# Binder variants against a DUF5655 domain-containing protein

The target is a DUF5655 domain-containing protein from the Terrabacteria group.

Target sequence: MTWTCPHCARRFGRRNQSHECAPALTVEEYFSTGPAFERPIFEVVREHLESLGPVVVEPVQVGVFFKRSRMFAELRPRTRWVVLSFVVPGVVSSDRVTRRMAVSSNRTYHLTRLRSPSDVDEEVRSWLTEAYLSSPV

Starting minibinder sequence: SLKESFKELMKDEKFRYYYKETMYYLNKGKFSETMKYLKKLEDFIDDRGYDDVLIYIQVFFYFIFQ

Predicted complex (target, then binder):
Amino acid sequence: MTWTCPHCARRFGRRNQSHECAPALTVEEYFSTGPAFERPIFEVVREHLESLGPVVVEPVQVGVFFKRSRMFAELRPRTRWVVLSFVVPGVVSSDRVTRRMAVSSNRTYHLTRLRSPSDVDEEVRSWLTEAYLSSPV
Amino acid sequence: SLKESFKELMKDEKFRYYYKETMYYLNKGKFSETMKYLKKLEDFIDDRGYDDVLIYIQVFFYFIFQ
């Protein structure tokens, strides 16, 4: 990630990269709506990721993206849970993973469900750590 | 199956509207409008329990927004 647009605050790989310059949604704006149970889960995930180093937290209408140069994790609220997605090298074999999709020869996109902040446990934190550390800067 | 789930959802006028608007703004490169209609589309699908379609759409947009 090498450039932040001064107008919309979105990050891109190239200086002055062409894009639709839509205003960024703030965390407070994002959580002014949506299910009340989402925010405690988000806070635990964000706190863990921020403890590892710089991370871009980008709320959008559908959820929250976590980025270095690219998105390596996201949270998407559903009626009864929050879907956590993350990208790591190789394949996570845990039964908690509800879907796996190869995104390259050596990276896999995973989905898991988080129903409460306690679901962000050592195992989930280890997945987030690997996703963060393996994501391009 | 995913094909059968999509066929069933396509019978609903509201689903067709949200799907059409999402894809329209995606094709125009309008990120904010795409996200607005994608939220409506995902909520519609989630409310009806079509998890297979919901996962497919989420994965599809992951590839788009990389």
């Amino acid at each position: 990630m090498t450039w932040t647009c001064p107008h919309c605050a979105r990050r891109f790989g190239r200086r002055n990269q062409s894009h639709e310059c839509a205003p960024a949604l703030t965390v407070e704006e994002y959580f002014s709506t949506g299910p009340a149970f989402e925010r405690p889960i988000f806070e635990v995930v964000r706190e863990h990721l921020e403890s590892l180093g710089p991370v871009v937290v980008e709320p959008v209408q559908v959820g929250v993206f976590f980025k270095r140069s690219r998105m390596f994790a996201e949270l998407r609220p559903r009626t009864r849970w929050v879907v956590l997605s993350f990208v790591v090298p190789g394949v996570v074999s845990s039964d908690r993973v509800t879907r796996r999709m190869a995104v390259s020869s050596n990276r896999t996109y995973h989905l898991t469900r988080l129903r409460s902040p306690s679901d962000v446990d050592e195992e989930v934190r280890s997945w987030l750590t690997e996703a963060y550390l393996s994501s391009p800067v | 199956s995913l094909k059968e789930s999509f066929k069933e959802l396509m019978k609903d006028e509201k689903f067709r509207y949200y799907y059409k608007e999402t894809m329209y703004y995606l094709n125009k490169g309008k990120f904010s409008e795409t996200m607005k209609y994608l939220k409506k589309l995902e909520d519609f699908i989630d409310d009806r329990g079509y998890d297979d379609v919901l996962i497919y759409i989420q994965v599809f947009f992951y590839f788009i927004f990389q």

All structures and outcomes here come from computed predictions rather than from measurements.

Round 1. Provided the replacement of binder Lys39 to Arg is present, the binder's hold on the target is predicted to loosen sharply. Lys39, in helix 3, lies against target Gln61 and Val62. Arginine leaves both and only grazes target Pro77, while binder Phe31 loses its backbone hydrogen bond to target Glu20. The charge is unchanged, so the slimmer shape of lysine probably matters. Lys39 stays.

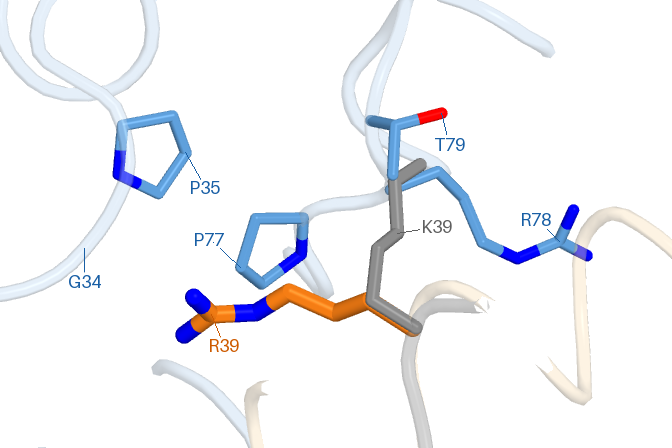
Lys39 to Arg, with the old binder laid onto the new pose, the old side chain gray, the new one orange and target residues, including Pro77, Arg78 and Thr79, blue. The close-ups each come from a single predicted structure, whose polar contacts are dashed; a bond that most other predictions lack is treated as absent in the text.

Round 2. Change: binder Asn27 to Asp. Predicted effect on the binder's hold: neither tighter nor looser. This helix 2 position has no steady contact with the target as either residue, which may be why the added charge is tolerated. A hydrogen bond appears between binder Gln58 and target Glu74 without evident benefit, and the replacement is not kept.

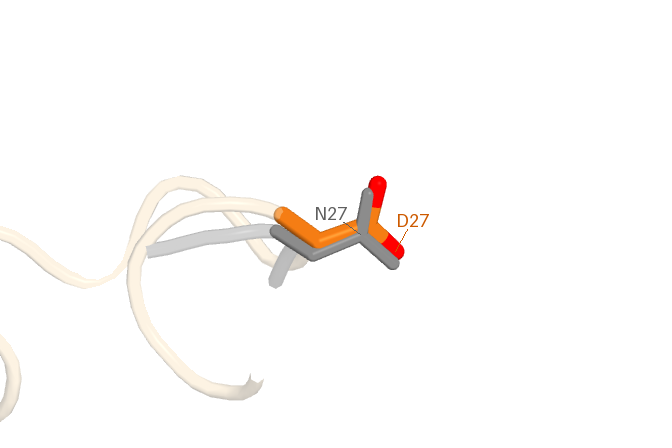
Asn27 to Asp, with no target residue near enough to be drawn.

Round 3. The computed effect of binder Leu54 to Ile on binding is neutral. Both side chains reach from helix 4 to rest against target Arg78. They are equal in size and similarly hydrophobic, so moving the branch point seems to matter little here. The starting design remains the best design so far.

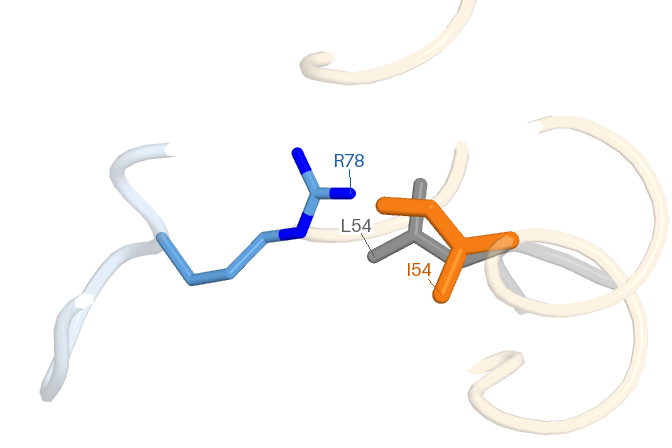
Leu54 to Ile beside target Arg78.

Round 4. Per the model, binding after binder Leu54 to Trp moves downward relative to the best design so far. The large ring touches target Arg76 and Val83 as well as Arg78, and the partners of Arg78 change. It gains salt bridges with binder Asp46 and Asp51 but loses its salt bridge with Glu42 and its hydrogen bond with Gln58. The extra bulk appears to disturb a polar network worth more than the added contact. Leu54 stays.

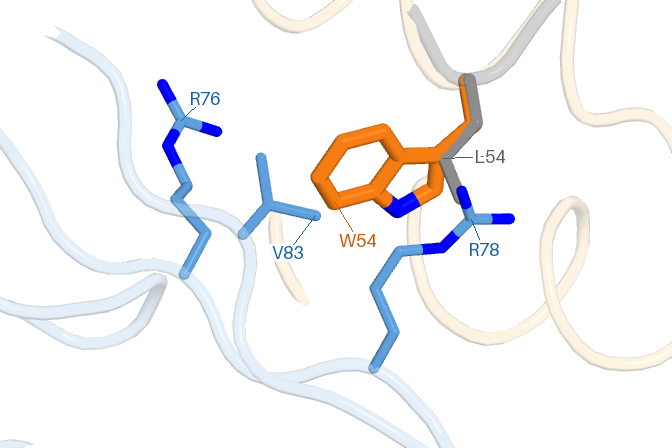
Leu54 to Trp with target Arg76, Arg78 and Val83.

Round 5. With binder Gln58 to Arg in place, the hold on the target is expected to loosen greatly. Gln58, in helix 4, lies along target Arg76 and hydrogen bonds to target Arg78 and Tyr109. The variant cannot be placed reliably on the target, so its contacts are unknown. A longer, positive side chain would plausibly be crowded and repelled by the two target arginines. The replacement is dropped.

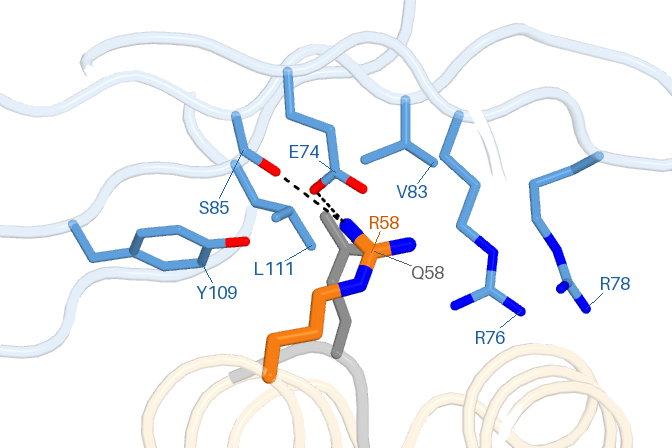
Gln58 to Arg among target residues including Glu74, Arg76, Arg78 and Tyr109.

Round 6. Change: binder Phe31 to Ile. Predicted effect on the hold: much looser. Phe31, at the start of helix 3, touches target Val60 and makes a backbone hydrogen bond to target Glu20. No dependable bound arrangement emerges with isoleucine, leaving the cause uncertain. One possibility is that a side chain branched so near the backbone fits this end of the helix poorly. Phe31 is retained.

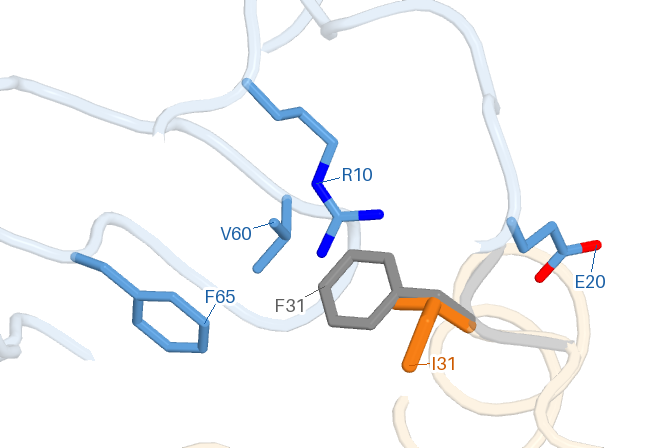
Phe31 to Ile, with the variant laid onto the earlier design's pose, near target Arg10, Glu20, Val60 and Phe65.

Round 7. The modelled effect of binder Tyr62 to Gln on binding is strongly negative. From helix 4, the tyrosine covers a largely hydrophobic patch formed by target Met71, Val87, Val103 and Tyr109. Glutamine keeps Met71 and Tyr109 but loses both valines, and binder Met35 parts from target Gln61. New hydrogen bonds from binder Gln62 and Gln58 to target Glu74 apparently cannot make up for the missing ring. Tyr62 stays.

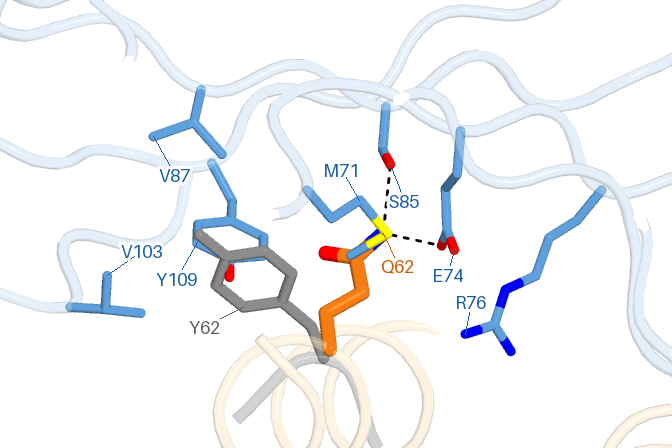
Tyr62 to Gln with target residues including Met71, Glu74, Val87, Val103 and Tyr109.

Round 8. Per the model, binding after binder Gln66 to Asp moves neither up nor down. Gln66, the last residue of the chain, only brushes target Arg70 and Met71. Aspartate forms a salt bridge with target Arg107, which also gains a hydrogen bond with binder Tyr62. A charge pair at a chain end may be too mobile or exposed to add much. The replacement is not carried forward.

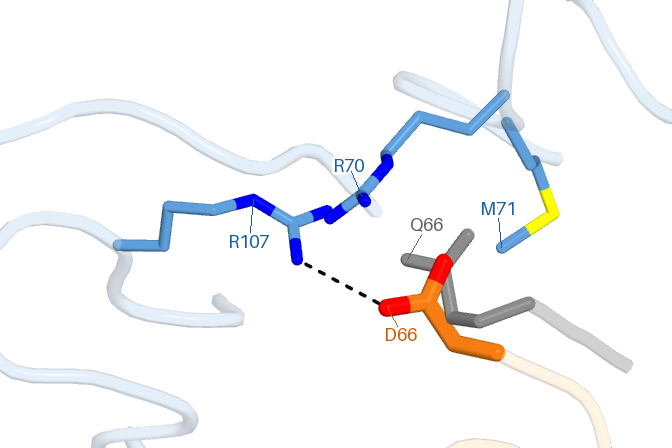
Gln66 to Asp near target Arg70, Met71 and Arg107.

Round 9. With binder Lys30 to Tyr present, the predicted hold on the target stays about the same. Lys30 sits in the loop before helix 3 and leans against target Glu20, which tyrosine hardly reaches. Despite their opposite charges, the lysine and glutamate show no salt bridge, so there may be little to lose. Lys30 stays.

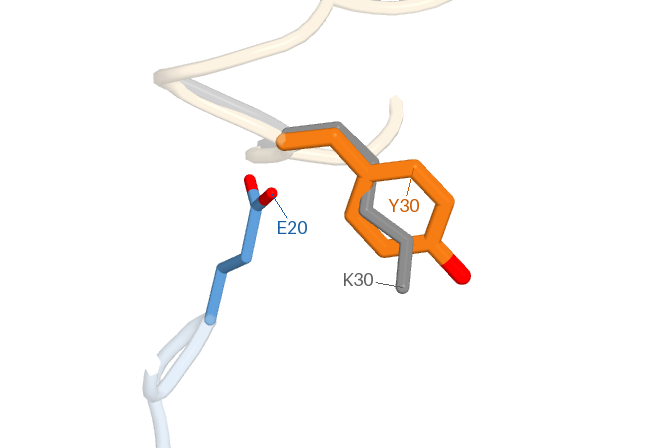
Lys30 to Tyr beside target Glu20.

Round 10. Change: binder Ser32 to Leu. Computed effect on the hold: neither tighter nor looser. Ser32, early in helix 3, makes only glancing contact with target Glu20, Ala22 and Gln61. With leucine, the position forms a backbone hydrogen bond to Glu20, but the larger hydrophobic side chain seems to find no pocket to fill. Ser32 is retained.

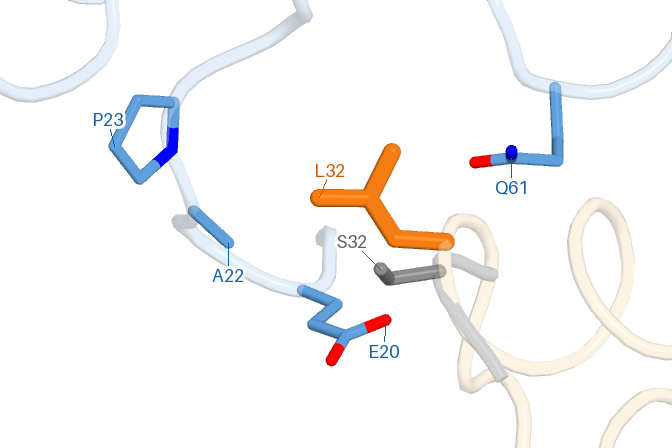
Ser32 to Leu with target Glu20, Ala22, Pro23 and Gln61.

Round 11. The predicted effect of binder Gln58 to Glu on binding is negative. Glutamate still lies along target Arg76 and makes a salt bridge with target Arg78, but the hydrogen bond to target Tyr109 is gone. Binder Tyr62 gains a hydrogen bond to the backbone of target Met71. Together with round 5, this suggests that the site prefers a neutral amide, able to both donate and accept hydrogen bonds, over either charge. Gln58 stays.

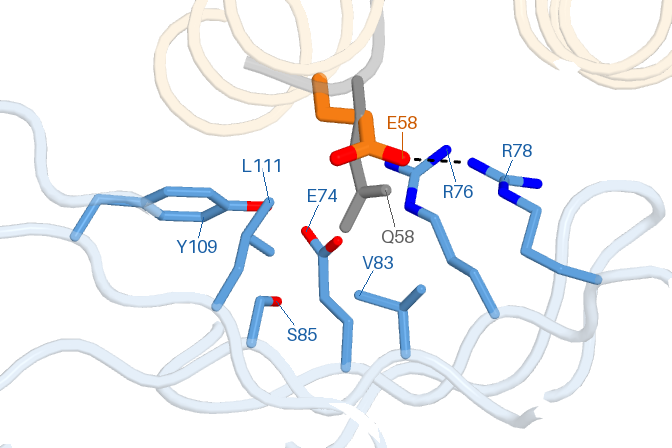
Gln58 to Glu among target residues including Glu74, Arg76, Arg78 and Tyr109.

Round 12. Per the model, binding after binder Lys39 to Gly moves steeply downward. Glycine has no side chain to lay against target Gln61 and Val62, and it can also destabilize a helix. Either could contribute, though the variant's position on the target is too uncertain to tell. As arginine also fares badly here, the particular fit of lysine seems important. The starting design is still the best design so far.

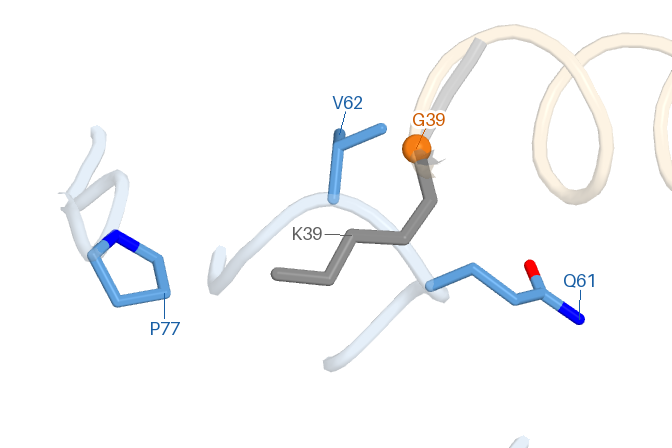
Lys39 to Gly, with the variant laid onto the earlier design's pose, near target Gln61, Val62 and Pro77.

Round 13. Provided the replacement of binder Asp43 to Asn is present, the hold on the target is predicted to tighten. Asp43, in helix 3, has no lasting target contact, and asparagine only skims target Pro77 and Arg78. Nearby, binder Asp46 gains a salt bridge with Arg78 and a hydrogen bond to target Trp81. Binder Ser32 gains a backbone hydrogen bond to target Glu20, while binder Leu54 leaves Arg78. The benefit looks indirect: removing a charge among binder Glu42 and Asp46 may let the remaining acids settle better. Asn43 is carried forward.

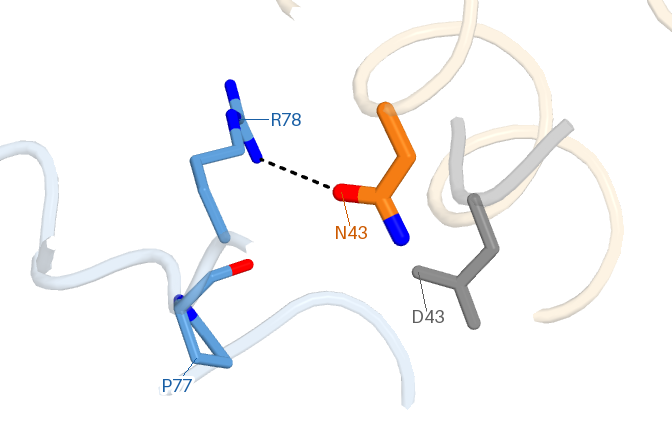
Asp43 to Asn near target Pro77 and Arg78.

Round 14. Change: binder Ile55 to Val. Predicted effect on the hold, against the best design so far: much looser. Ile55, in helix 4, nestles among target Arg99, Arg100, Met101, Tyr109 and Leu111. Valine, one carbon smaller, reaches only Arg99. Binder Asp46 also loses its contacts with target Arg78 and Trp81, although binder Asp51 gains a salt bridge with Arg99 and Leu54 returns to Arg78. The full length of isoleucine seems necessary to seat the helix on the target's strands, and Ile55 stays.

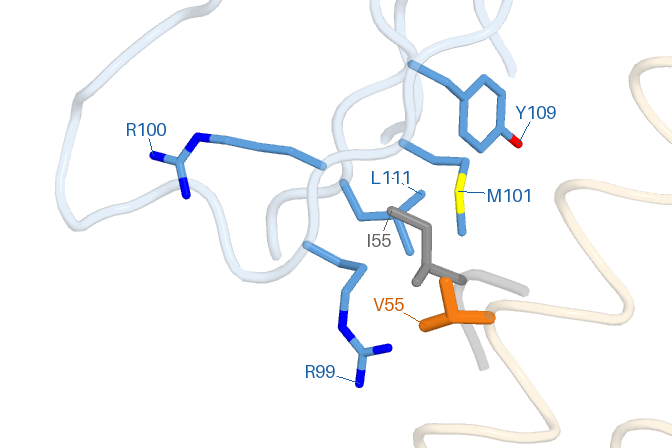
Ile55 to Val with target Arg99, Arg100, Met101, Tyr109 and Leu111.

Round 15. The computed effect of binder Met35 to Gln on binding is positive. From helix 3, glutamine keeps methionine's contacts with target Val60, Gln61 and Val62 and adds a hydrogen bond to the backbone of Gln61. Binder Asn43 now rests against target Arg78 and hydrogen bonds to both the side chain and backbone of target Thr79. In exchange, binder Phe31 leaves target Arg10 and Val60, and binder Glu42 lies less closely against target Arg76. An amide of similar length probably suits a target loop with backbone groups available for pairing. Gln35 joins Asn43 in the best design so far.

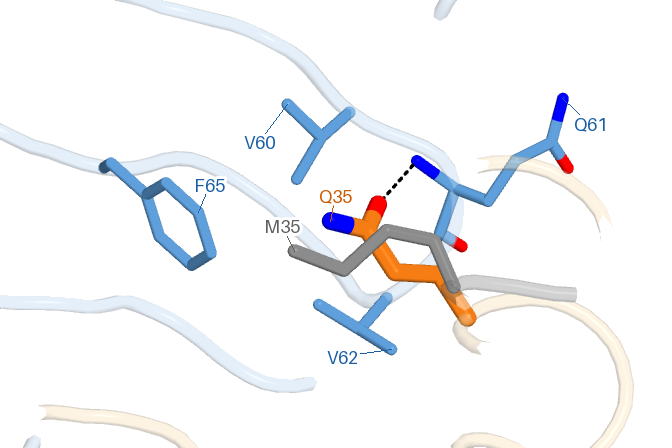
Met35 to Gln with target Val60, Gln61, Val62 and Phe65.

Round 16. Per the model, binding after binder Lys36 to Ser stays level with the best design so far. Either residue at this helix 3 position makes only faint contact with target Gln61. Elsewhere, binder Phe31 meets target Glu20, binder Ser32 hydrogen bonds to Gln61, and binder Gln35 hydrogen bonds to the backbone of target Val62. The contacts do not explain why these additions bring no gain. Lys36 stays.

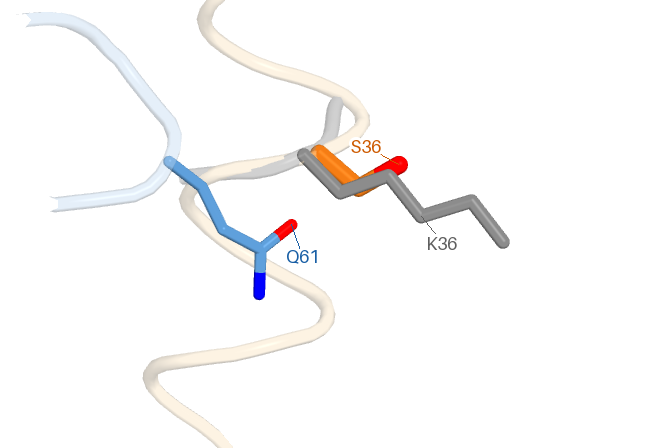
Lys36 to Ser beside target Gln61.

Round 17. With binder Phe31 to Ser in place, the hold on the target is expected to remain much as it is. Phe31 now touches target His19, whereas serine touches target Glu20, and the hydrogen bonds from binder Ser32 and Gln35 seen in round 16 appear again. The contrast with isoleucine in round 6 could reflect serine's small, unbranched shape, or the ring having already left target Val60. The two rounds start from different designs, so these explanations cannot be separated. Phe31 is retained.

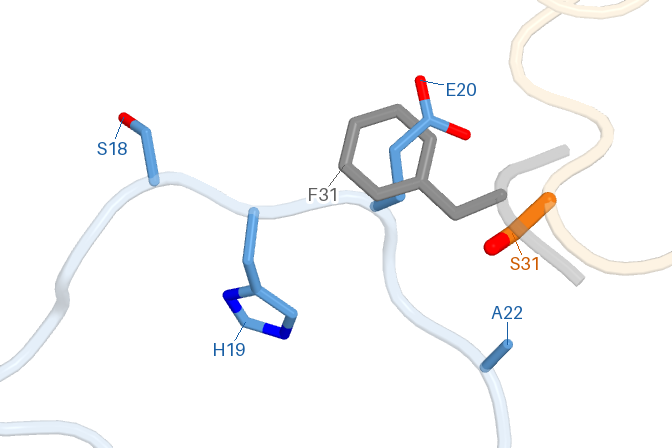
Phe31 to Ser with target Ser18, His19, Glu20 and Ala22.

Round 18. Change: binder Asp52 to Gln. Predicted effect on the hold: neither tighter nor looser. Asp52, in helix 4, is only just in reach of target Arg99, and the longer glutamine lies against it. Closer contact may offset the lost charge attraction, or neither may matter much. The replacement is not kept.

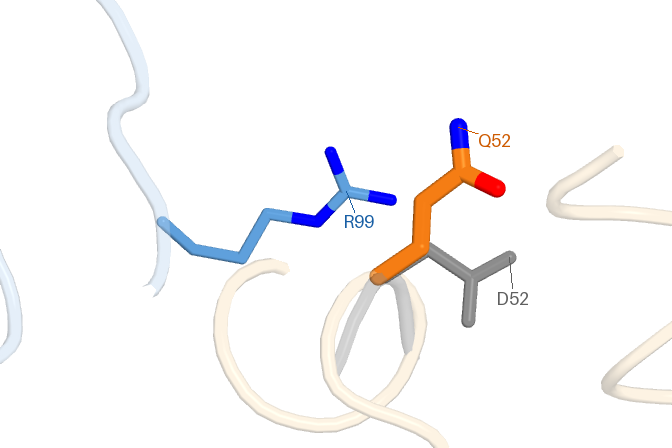
Asp52 to Gln beside target Arg99.

The best design overall is the one from round 15, which carries Asp43 to Asn and Met35 to Gln. It is predicted to bind far better than the starting design, and its interface is modelled with confidence.

Final sequence: SLKESFKELMKDEKFRYYYKETMYYLNKGKFSETQKYLKKLENFIDDRGYDDVLIYIQVFFYFIFQ

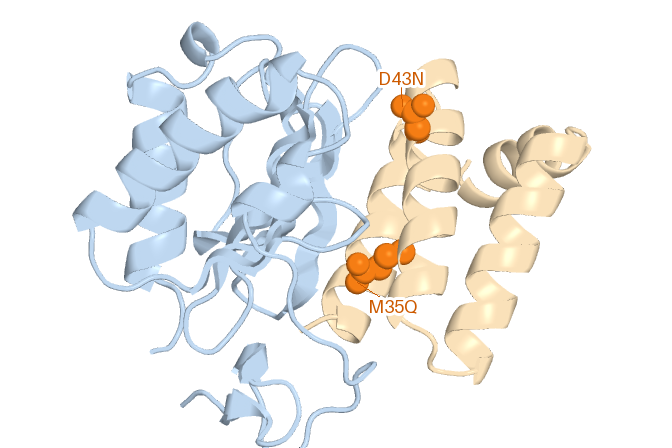
The whole final complex, with the target pale blue, the binder pale orange and the replaced side chains, Gln35 and Asn43, as orange spheres.

The predictions favor a binder that meets this target with helices 3 and 4. On helix 4, they favor hydrophobic side chains large enough to cover the target's strands: isoleucine at 55 against target Met101, Tyr109 and Leu111, and tyrosine at 62 against target Met71, Val87 and Tyr109. Binder Val59 and Phe63 extend this surface, though neither is varied here. Position 58 does best as a neutral glutamine linking target Arg78 and Tyr109, and position 54 as a medium-sized aliphatic residue.

On helix 3, the predictions favor mostly polar side chains. Glutamine at 35 and lysine at 39 fit the target loop from Val60 to Val62. Binder Glu42 and Asp46, with Asp51 from helix 4, pair with the basic surface formed by target Arg76, Arg78 and Arg113, while position 43 does better as a neutral asparagine than as another acid.

The predictions disfavor shortening Ile55, exchanging the ring of Tyr62 for an amide, putting either charge at 58, tryptophan at 54, arginine or glycine at 39, and isoleucine at 31. The replacements tried at binder positions 27, 30, 32, 36, 52 and 66 leave predicted binding about the same, even where they add a hydrogen bond or salt bridge.